# A nanobody against a cupin domain protein

The starting design was a 117-residue nanobody directed at a cupin domain-containing protein from Chitinophagaceae. All structures and changes in binding described here came from computation, not from experiment.

Target sequence: MSNFITLDKLKTKDALEGATVSFFQTDYQTVGYTVMKAGAEVPLHQHPQEAIDIVLEGMLQMTIGESTGILIRGMTSFVPSNVPHTAKAITDCKVITILHPQRKI

Starting nanobody: QVQLAESGGGLVQPGGSLRLSCSASGGNVRFSSMGWYRQAPGKQRELVASITTDDSGDTNYADSVKGRFTISRDNVEKRVYLEMNNLKPEDTAVYYCNADSFLWEYWGQGTQVTVSS

A model of the two together, with the target as the first chain:
């Protein structure tokens, strides 16, 4: 596996209407890359992995537990383990998600 | 919103059988796998069985249920089943339907299974 990875060259999956995901995994983490069209919504979900979301482009609204925030380029969220959360692309968005421990995909 | 609806739980005697069903509705989400977890009082939620949604239909089972439980799914209707045979008191738990969409994970509300005389 290369130590140098270009996110836009990763194989994509159509994960939901208006969004694609791609990812790579290390022994300990899943690194995801989500490209969202404006209006796309990731439905309410939760998982045992904690997550860091980093916005590369666009304006993303996130609700984590009872907190709602707007993230733009360079802003980051932290989602603790098993906390329900959702996301909505206000504009077209590109988002990195780092999950620890790794997802079982 | 994605909704996972479980059915088929209940009270059964040791050695008995139950069939759990879970249907997914809402949201335009593509699942990569579906499955079942369980949580007994005072214990952590644990994987019971999972099945991938691709053509391979690869399955995974907890060691404690191998040979007794069988997972299957209906590719057309986004539905997953758990056939539970030779049930033991240790199988008593709330059983949760789970669905993965690569980076995202969805849960049902759970259905109680109780194995007791």
């Amino acid at each position: 596996m290369s130590n140098f990875i270009t996110l836009d060259k990763l194989k994509t999956k159509d994960a939901l209407e208006g969004a694609t995901v791609s990812f790579f995994q290390t022994d300990y983490q899943t690194v995801g890359y989500t490209v969202m069209k404006a209006g796309a919504e990731v439905p309410l979900h939760q998982h045992p992995q904690e997550a860091i979301d980093i916005v590369l482009e666009g304006m993303l609204q996130m609700t984590i537990g009872e907190s709602t925030g707007i993230l733009i380029r360079g802003m980051t969220s932290f989602v603790p383990s098993n906390v329900p959360h959702t996301a909505k692309a206000i504009t077209d968005c590109k988002v990195i998600t780092i999950l620890h421990p790794q997802r079982k995909i | 919103q994605v909704q996972l609806a479980e059915s088929g739980g209940g009270l059964v005697q040791p050695g008995g059988s139950l069939r759990l069903s879970c249907s997914a509705s809402g949201g335009n989400v593509r699942f990569s796998s579906m499955g079942w977890y369980r949580q007994a009082p005072g214990k952590q939620r644990e994987l019971v069985a999972s099945i991938t949604t691709d053509d391979s239909g690869d399955t995974n089972y907890a060691d404690s249920v191998k040979g007794r439980f069988t997972i299957s799914r209906d590719n057309v209707e986004k539905r997953v089943y758990l056939e539970m045979n030779n049930l033991k008191p240790e199988d008593t738990a709330v059983y949760y339907c789970n669905a993965d969409s690569f980076l995202w994970e969805y849960w049902g509300q759970g259905t109680q299974v109780t194995v007791s005389s």

Residues are numbered sequentially along each chain, without an antibody numbering scheme. The nanobody bound mainly through CDR3 in the model. Its F102, L103 and W104 lay against a largely nonpolar strand surface that included the target's A15, V21 and F23, while its D100 and E105 formed salt bridges with the target's R103. CDR1 ran along target residues D14 to E17, and the binder's V2, V29 and Y106 gathered around the target's P43.

## Trial 1: V29T and L103M

With V29T in CDR1 and L103M in CDR3, predicted affinity was lower. The binder's V29 had rested on the target's P43, and its L103 on V21, G32 and L99. The variant could not be placed reliably, so its contacts were unknown. Threonine adds a polar group and methionine is more flexible than leucine; either might have disturbed a nonpolar contact.

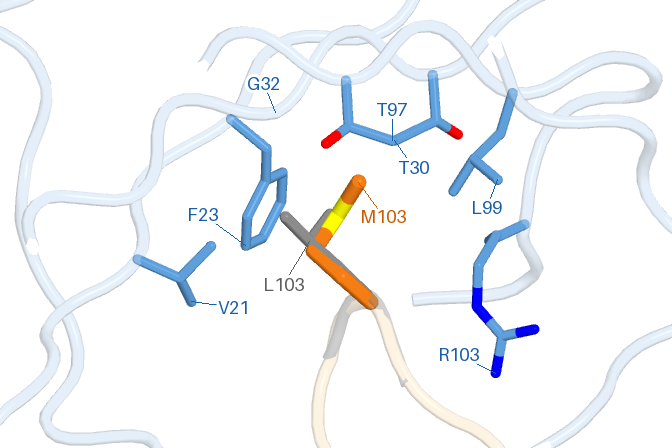
L103M near the target's V21, G32 and L99, with the old side chain in gray, the new one in orange and target residues in blue. The close-ups each come from a single predicted structure, whose polar contacts are dashed; the description keeps to bonds found in a majority of the models.

## Trial 2: F102Q and W104I

The predicted effect of F102Q and W104I together was strongly negative. In CDR3, F102 had covered the target's K13, A15, V21 and F23, and W104 had spanned A15, L16, V21, T34, V42 and H45. No dependable pose emerged. Removing both aromatic rings probably sacrificed much buried surface, although their shares could not be separated.

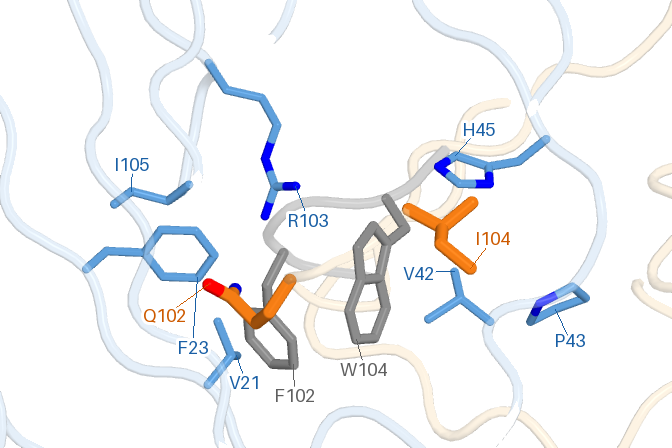
W104I and F102Q beside the target's V21, F23, V42 and H45.

## Trial 3: D100E

Lengthening a CDR3 acid by D100E left predicted affinity about the same. Glutamate formed a salt bridge with the target's R103 just as aspartate had, suggesting that either length could reach the flexible arginine. The starting design remained the best design so far.

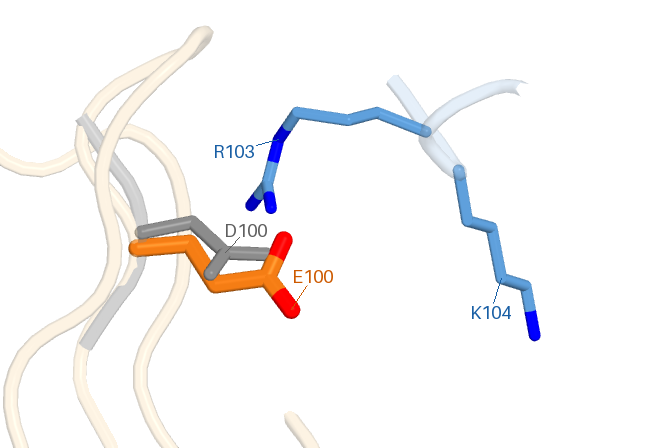
D100E with the target's R103 and K104.

## Trial 4: E105M

The CDR3 substitution E105M was computed to be favorable, and it was carried forward. Methionine gave up the salt bridge to the target's R103 but still lay against H47 and R103 and kept the backbone hydrogen bond with Q46. Nearby, the binder's L103 gained a backbone hydrogen bond to the target's R103 and lost contact with L99. A nonpolar chain may have suited the histidine ring and arginine stem better than a carboxylate, which is costly to strip of water.

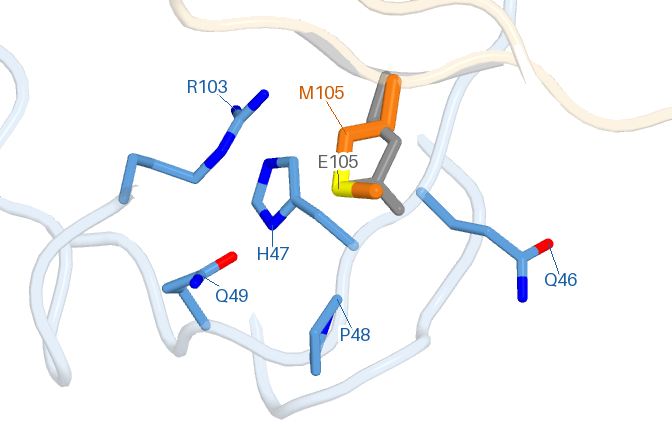
E105M among the target's Q46, H47 and R103.

## Trial 5: M105G

M105G lowered predicted affinity relative to the best design so far. Glycine preserved the backbone bond with the target's Q46 but had no side chain to lay against H47 and R103. The backbone hydrogen bond to that arginine shifted from the binder's L103 to W104, and L103 touched the target's L99 again. Methionine thus appeared to contribute packing, beyond merely removing a charge, though glycine may also have loosened the loop.

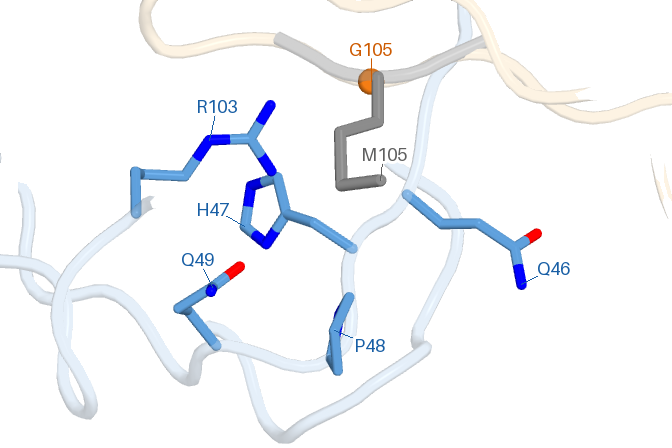
M105G with the target's Q46, H47 and R103.

## Trial 6: V29L and F102Q

Combining V29L with F102Q was computed to be highly unfavorable. The substitutions enlarged the CDR1 side chain on the target's P43 and replaced the CDR3 ring over A15, V21 and F23 with a polar amide. The resulting pose was too uncertain to read. F102Q had now appeared in two large losses, which cast suspicion on it, but it was never tried alone.

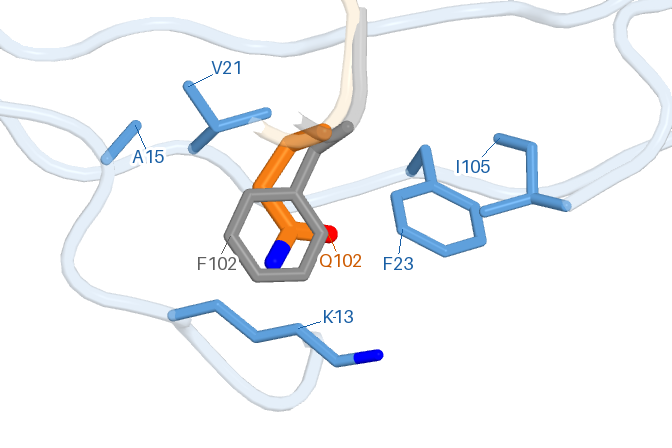
F102Q near the target's K13, A15, V21 and F23.

## Trial 7: D100E and F102Y

Predicted affinity was higher with D100E and F102Y, and both joined M105 in the best design so far. E100 kept the salt bridge to the target's R103. Y102 retained phenylalanine's contacts with K13, A15, V21 and F23, along with its backbone bond to R103. Elsewhere, the binder's N28 lost a hydrogen bond to the target's E17, and its L103 lost a contact with F23.

These contacts did not explain the gain. The earlier neutral result for D100E pointed toward tyrosine, but F102Y was not tested separately.

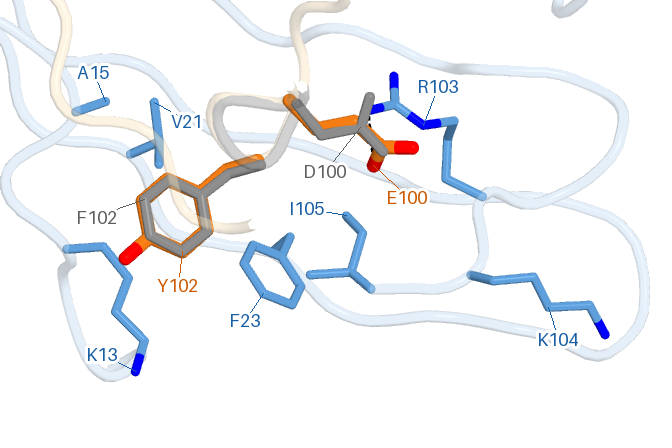
F102Y and D100E with the target's K13, A15, V21, F23 and R103.

## Trial 8: S32N

S32N, in CDR1, had no appreciable predicted effect and was not kept. Serine had made no consistent contact with the target, and asparagine only grazed its I105. The position seemed too peripheral for this small polar exchange to matter.

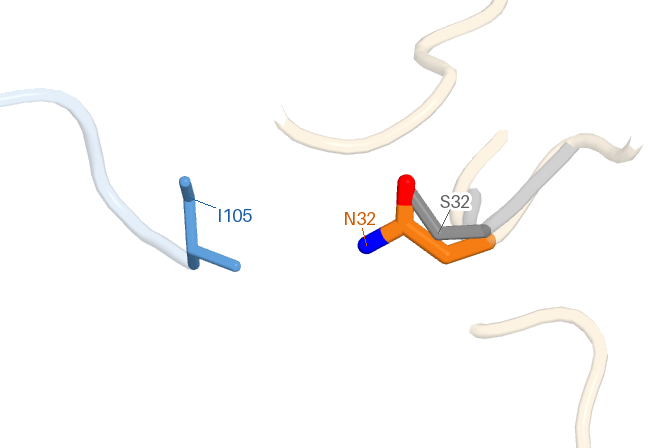
S32N near the target's I105.

## Trial 9: E100K and Y106S

The CDR3 pair E100K and Y106S gave much lower predicted affinity. E100 had paired with the target's R103, while Y106 had lain against P43, L44 and H45 and hydrogen-bonded to the P43 backbone. The model found no trustworthy arrangement for the variant. Lysine could have been repelled by the arginine, and serine was too small to replace a ring; either or both may have been responsible.

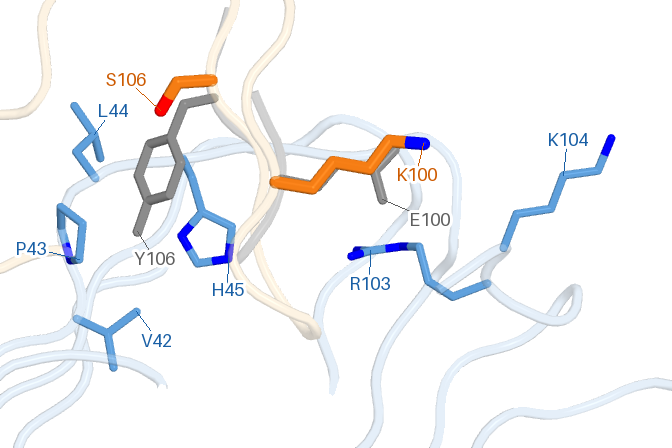
Y106S and E100K with the target's P43, L44, H45 and R103.

## Trial 10: Y106F

For Y106F the predicted effect was positive, and phenylalanine was retained. Its ring stayed against the target's P43, L44 and H45, although the hydrogen bond to the P43 backbone disappeared. That bond may not have repaid the cost of taking the hydroxyl out of water.

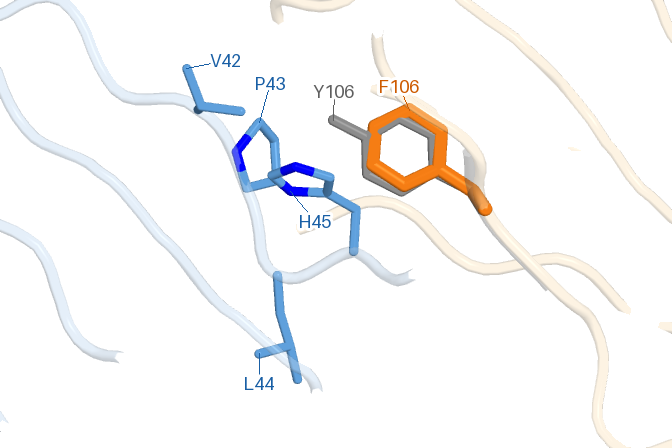
Y106F against the target's P43, L44 and H45.

## Trial 11: R30K

Exchanging one basic CDR1 residue for another, R30K, was computed to be roughly neutral, so arginine stayed. Both residues leaned on the target's D14 and made a backbone-to-backbone hydrogen bond with A15. Neither contact appeared to require arginine's guanidinium group.

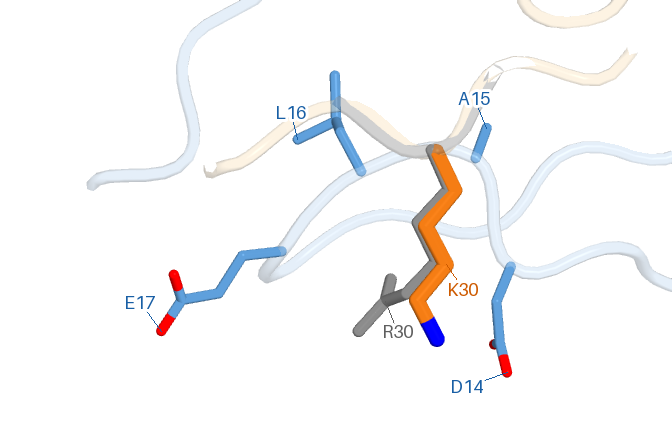
R30K beside the target's D14 and A15.

## Trial 12: F106L

Predicted affinity fell sharply with F106L. Leucine still touched the target's P43 but no longer reached L44 or H45. The binder's V2 also lost contact with P43, and its W104 with T34. Nonpolar character alone was evidently insufficient: a broad, flat ring seemed needed to cover this loop and support neighboring contacts.

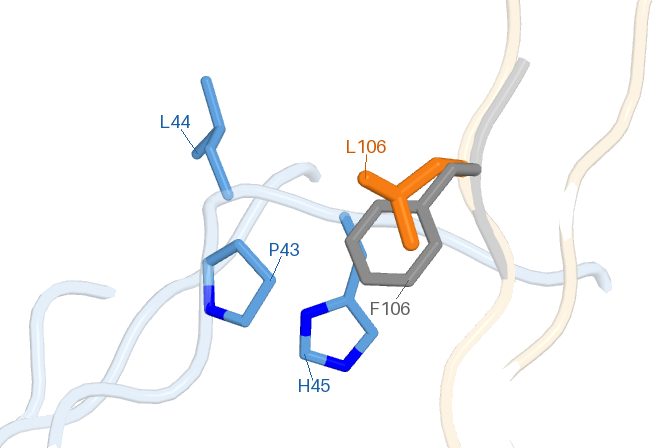
F106L with the target's P43, L44 and H45.

## Trial 13: L103A

Shortening the binder's CDR3 leucine by L103A had a large negative predicted effect. The backbone hydrogen bond to the target's R103 survived, but the packing against V21 and G32 was gone. Because glycine has no side chain, G32 probably left a hollow that leucine could fill and alanine could not.

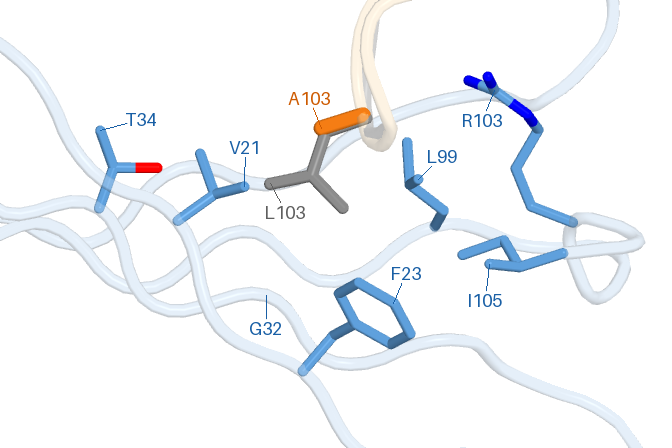
L103A over the target's V21, G32 and L99.

## Trial 14: N28M

With N28M in CDR1, predicted affinity was essentially unchanged, and asparagine remained. Methionine kept the backbone bond with the target's E17 and traded a hydrogen bond to the E41 backbone for packing against E17. The two interactions may have been of similar value.

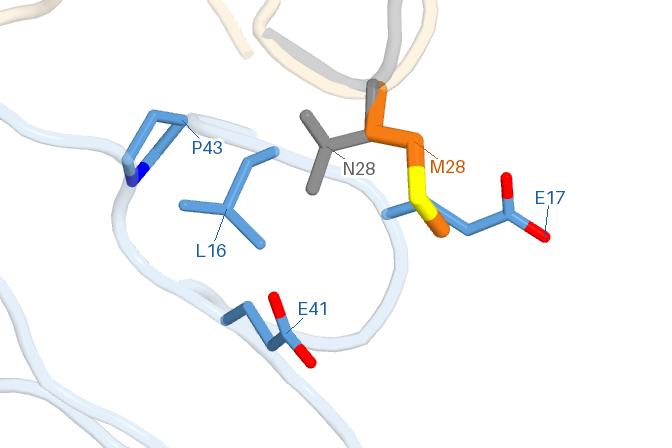
N28M near the target's E17 and E41.

## Trial 15: W104E

The substitution W104E was computed to be strongly unfavorable. Glutamate kept contact with the target's V42 and H45 and gained a backbone bond to R103, but lost A15, L16, V21 and T34. The binder's Y102 also slipped off A15. A smaller, charged side chain presumably left this mostly nonpolar pocket underfilled while burying a carboxylate.

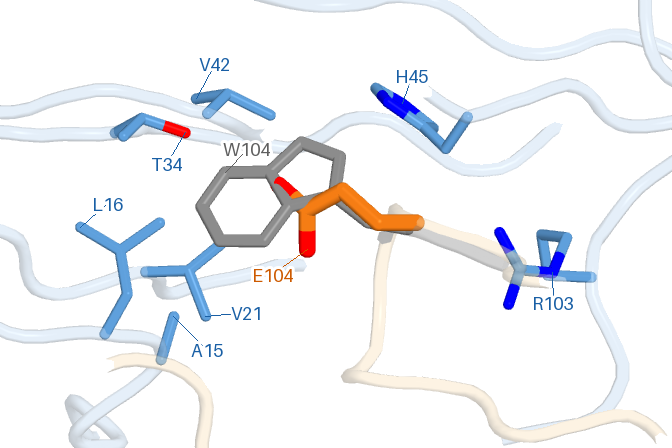
W104E among the target's A15, L16, V21, T34, V42 and H45.

## Trial 16: S101N

S101N, in CDR3, made predicted affinity far lower. Serine had hydrogen-bonded to the backbone of the target's A15, whereas asparagine merely pressed against that residue. The binder's Y102 gained contact with the target's I105 but lost A15, and its W104 lost V21 and T34. The larger side chain probably displaced the loop, unseating both rings.

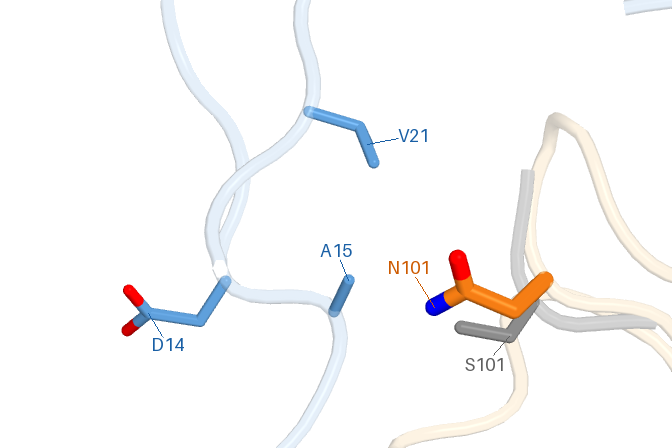
S101N with the target's D14, A15 and V21.

## The resulting design

The best design overall was that of trial 10, carrying D100E, F102Y, E105M and Y106F, all in CDR3. Its predicted affinity was much higher than that of the starting design, and its interface was modelled with moderate confidence.

Final nanobody: QVQLAESGGGLVQPGGSLRLSCSASGGNVRFSSMGWYRQAPGKQRELVASITTDDSGDTNYADSVKGRFTISRDNVEKRVYLEMNNLKPEDTAVYYCNAESYLWMFWGQGTQVTVSS

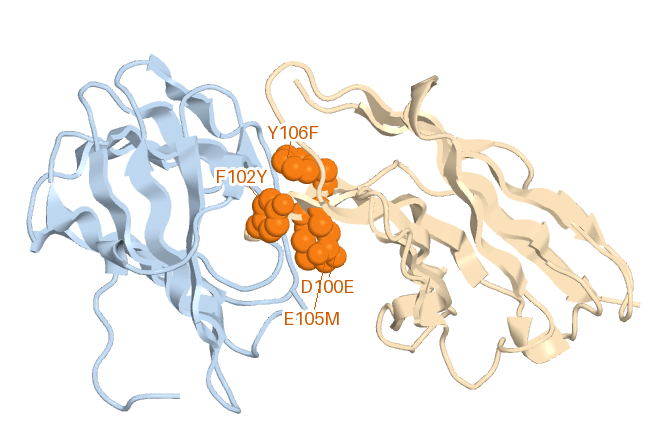
The whole final complex, with the target in pale blue, the binder in pale orange and side chains that differ from the start as orange spheres.

## What this target wants from a binder

The predictions favored an interface carried by binder positions 100 to 106. Tryptophan suited 104, in the pocket between the target's V21 and H45, and leucine suited 103, over V21 and G32. Position 106 called for an aromatic ring against the target's P43 to H45, preferably phenylalanine. At 101, a small serine bonded to the target's A15 backbone was favored, and at 105, methionine against the target's H47 and R103 outperformed both glutamate and glycine. The best design also had an acid at 100, facing the target's R103, and an aromatic at 102, over A15, V21 and F23, although the need for these was inferred from paired substitutions.

CDR1 positions 28, 30 and 32 tolerated the changes tried without offering a gain. The predictions argued against shrinking the nonpolar CDR3 side chains, placing a charge in the tryptophan pocket or enlarging S101, and, less directly, against a positive charge at 100 or a polar amide at 102.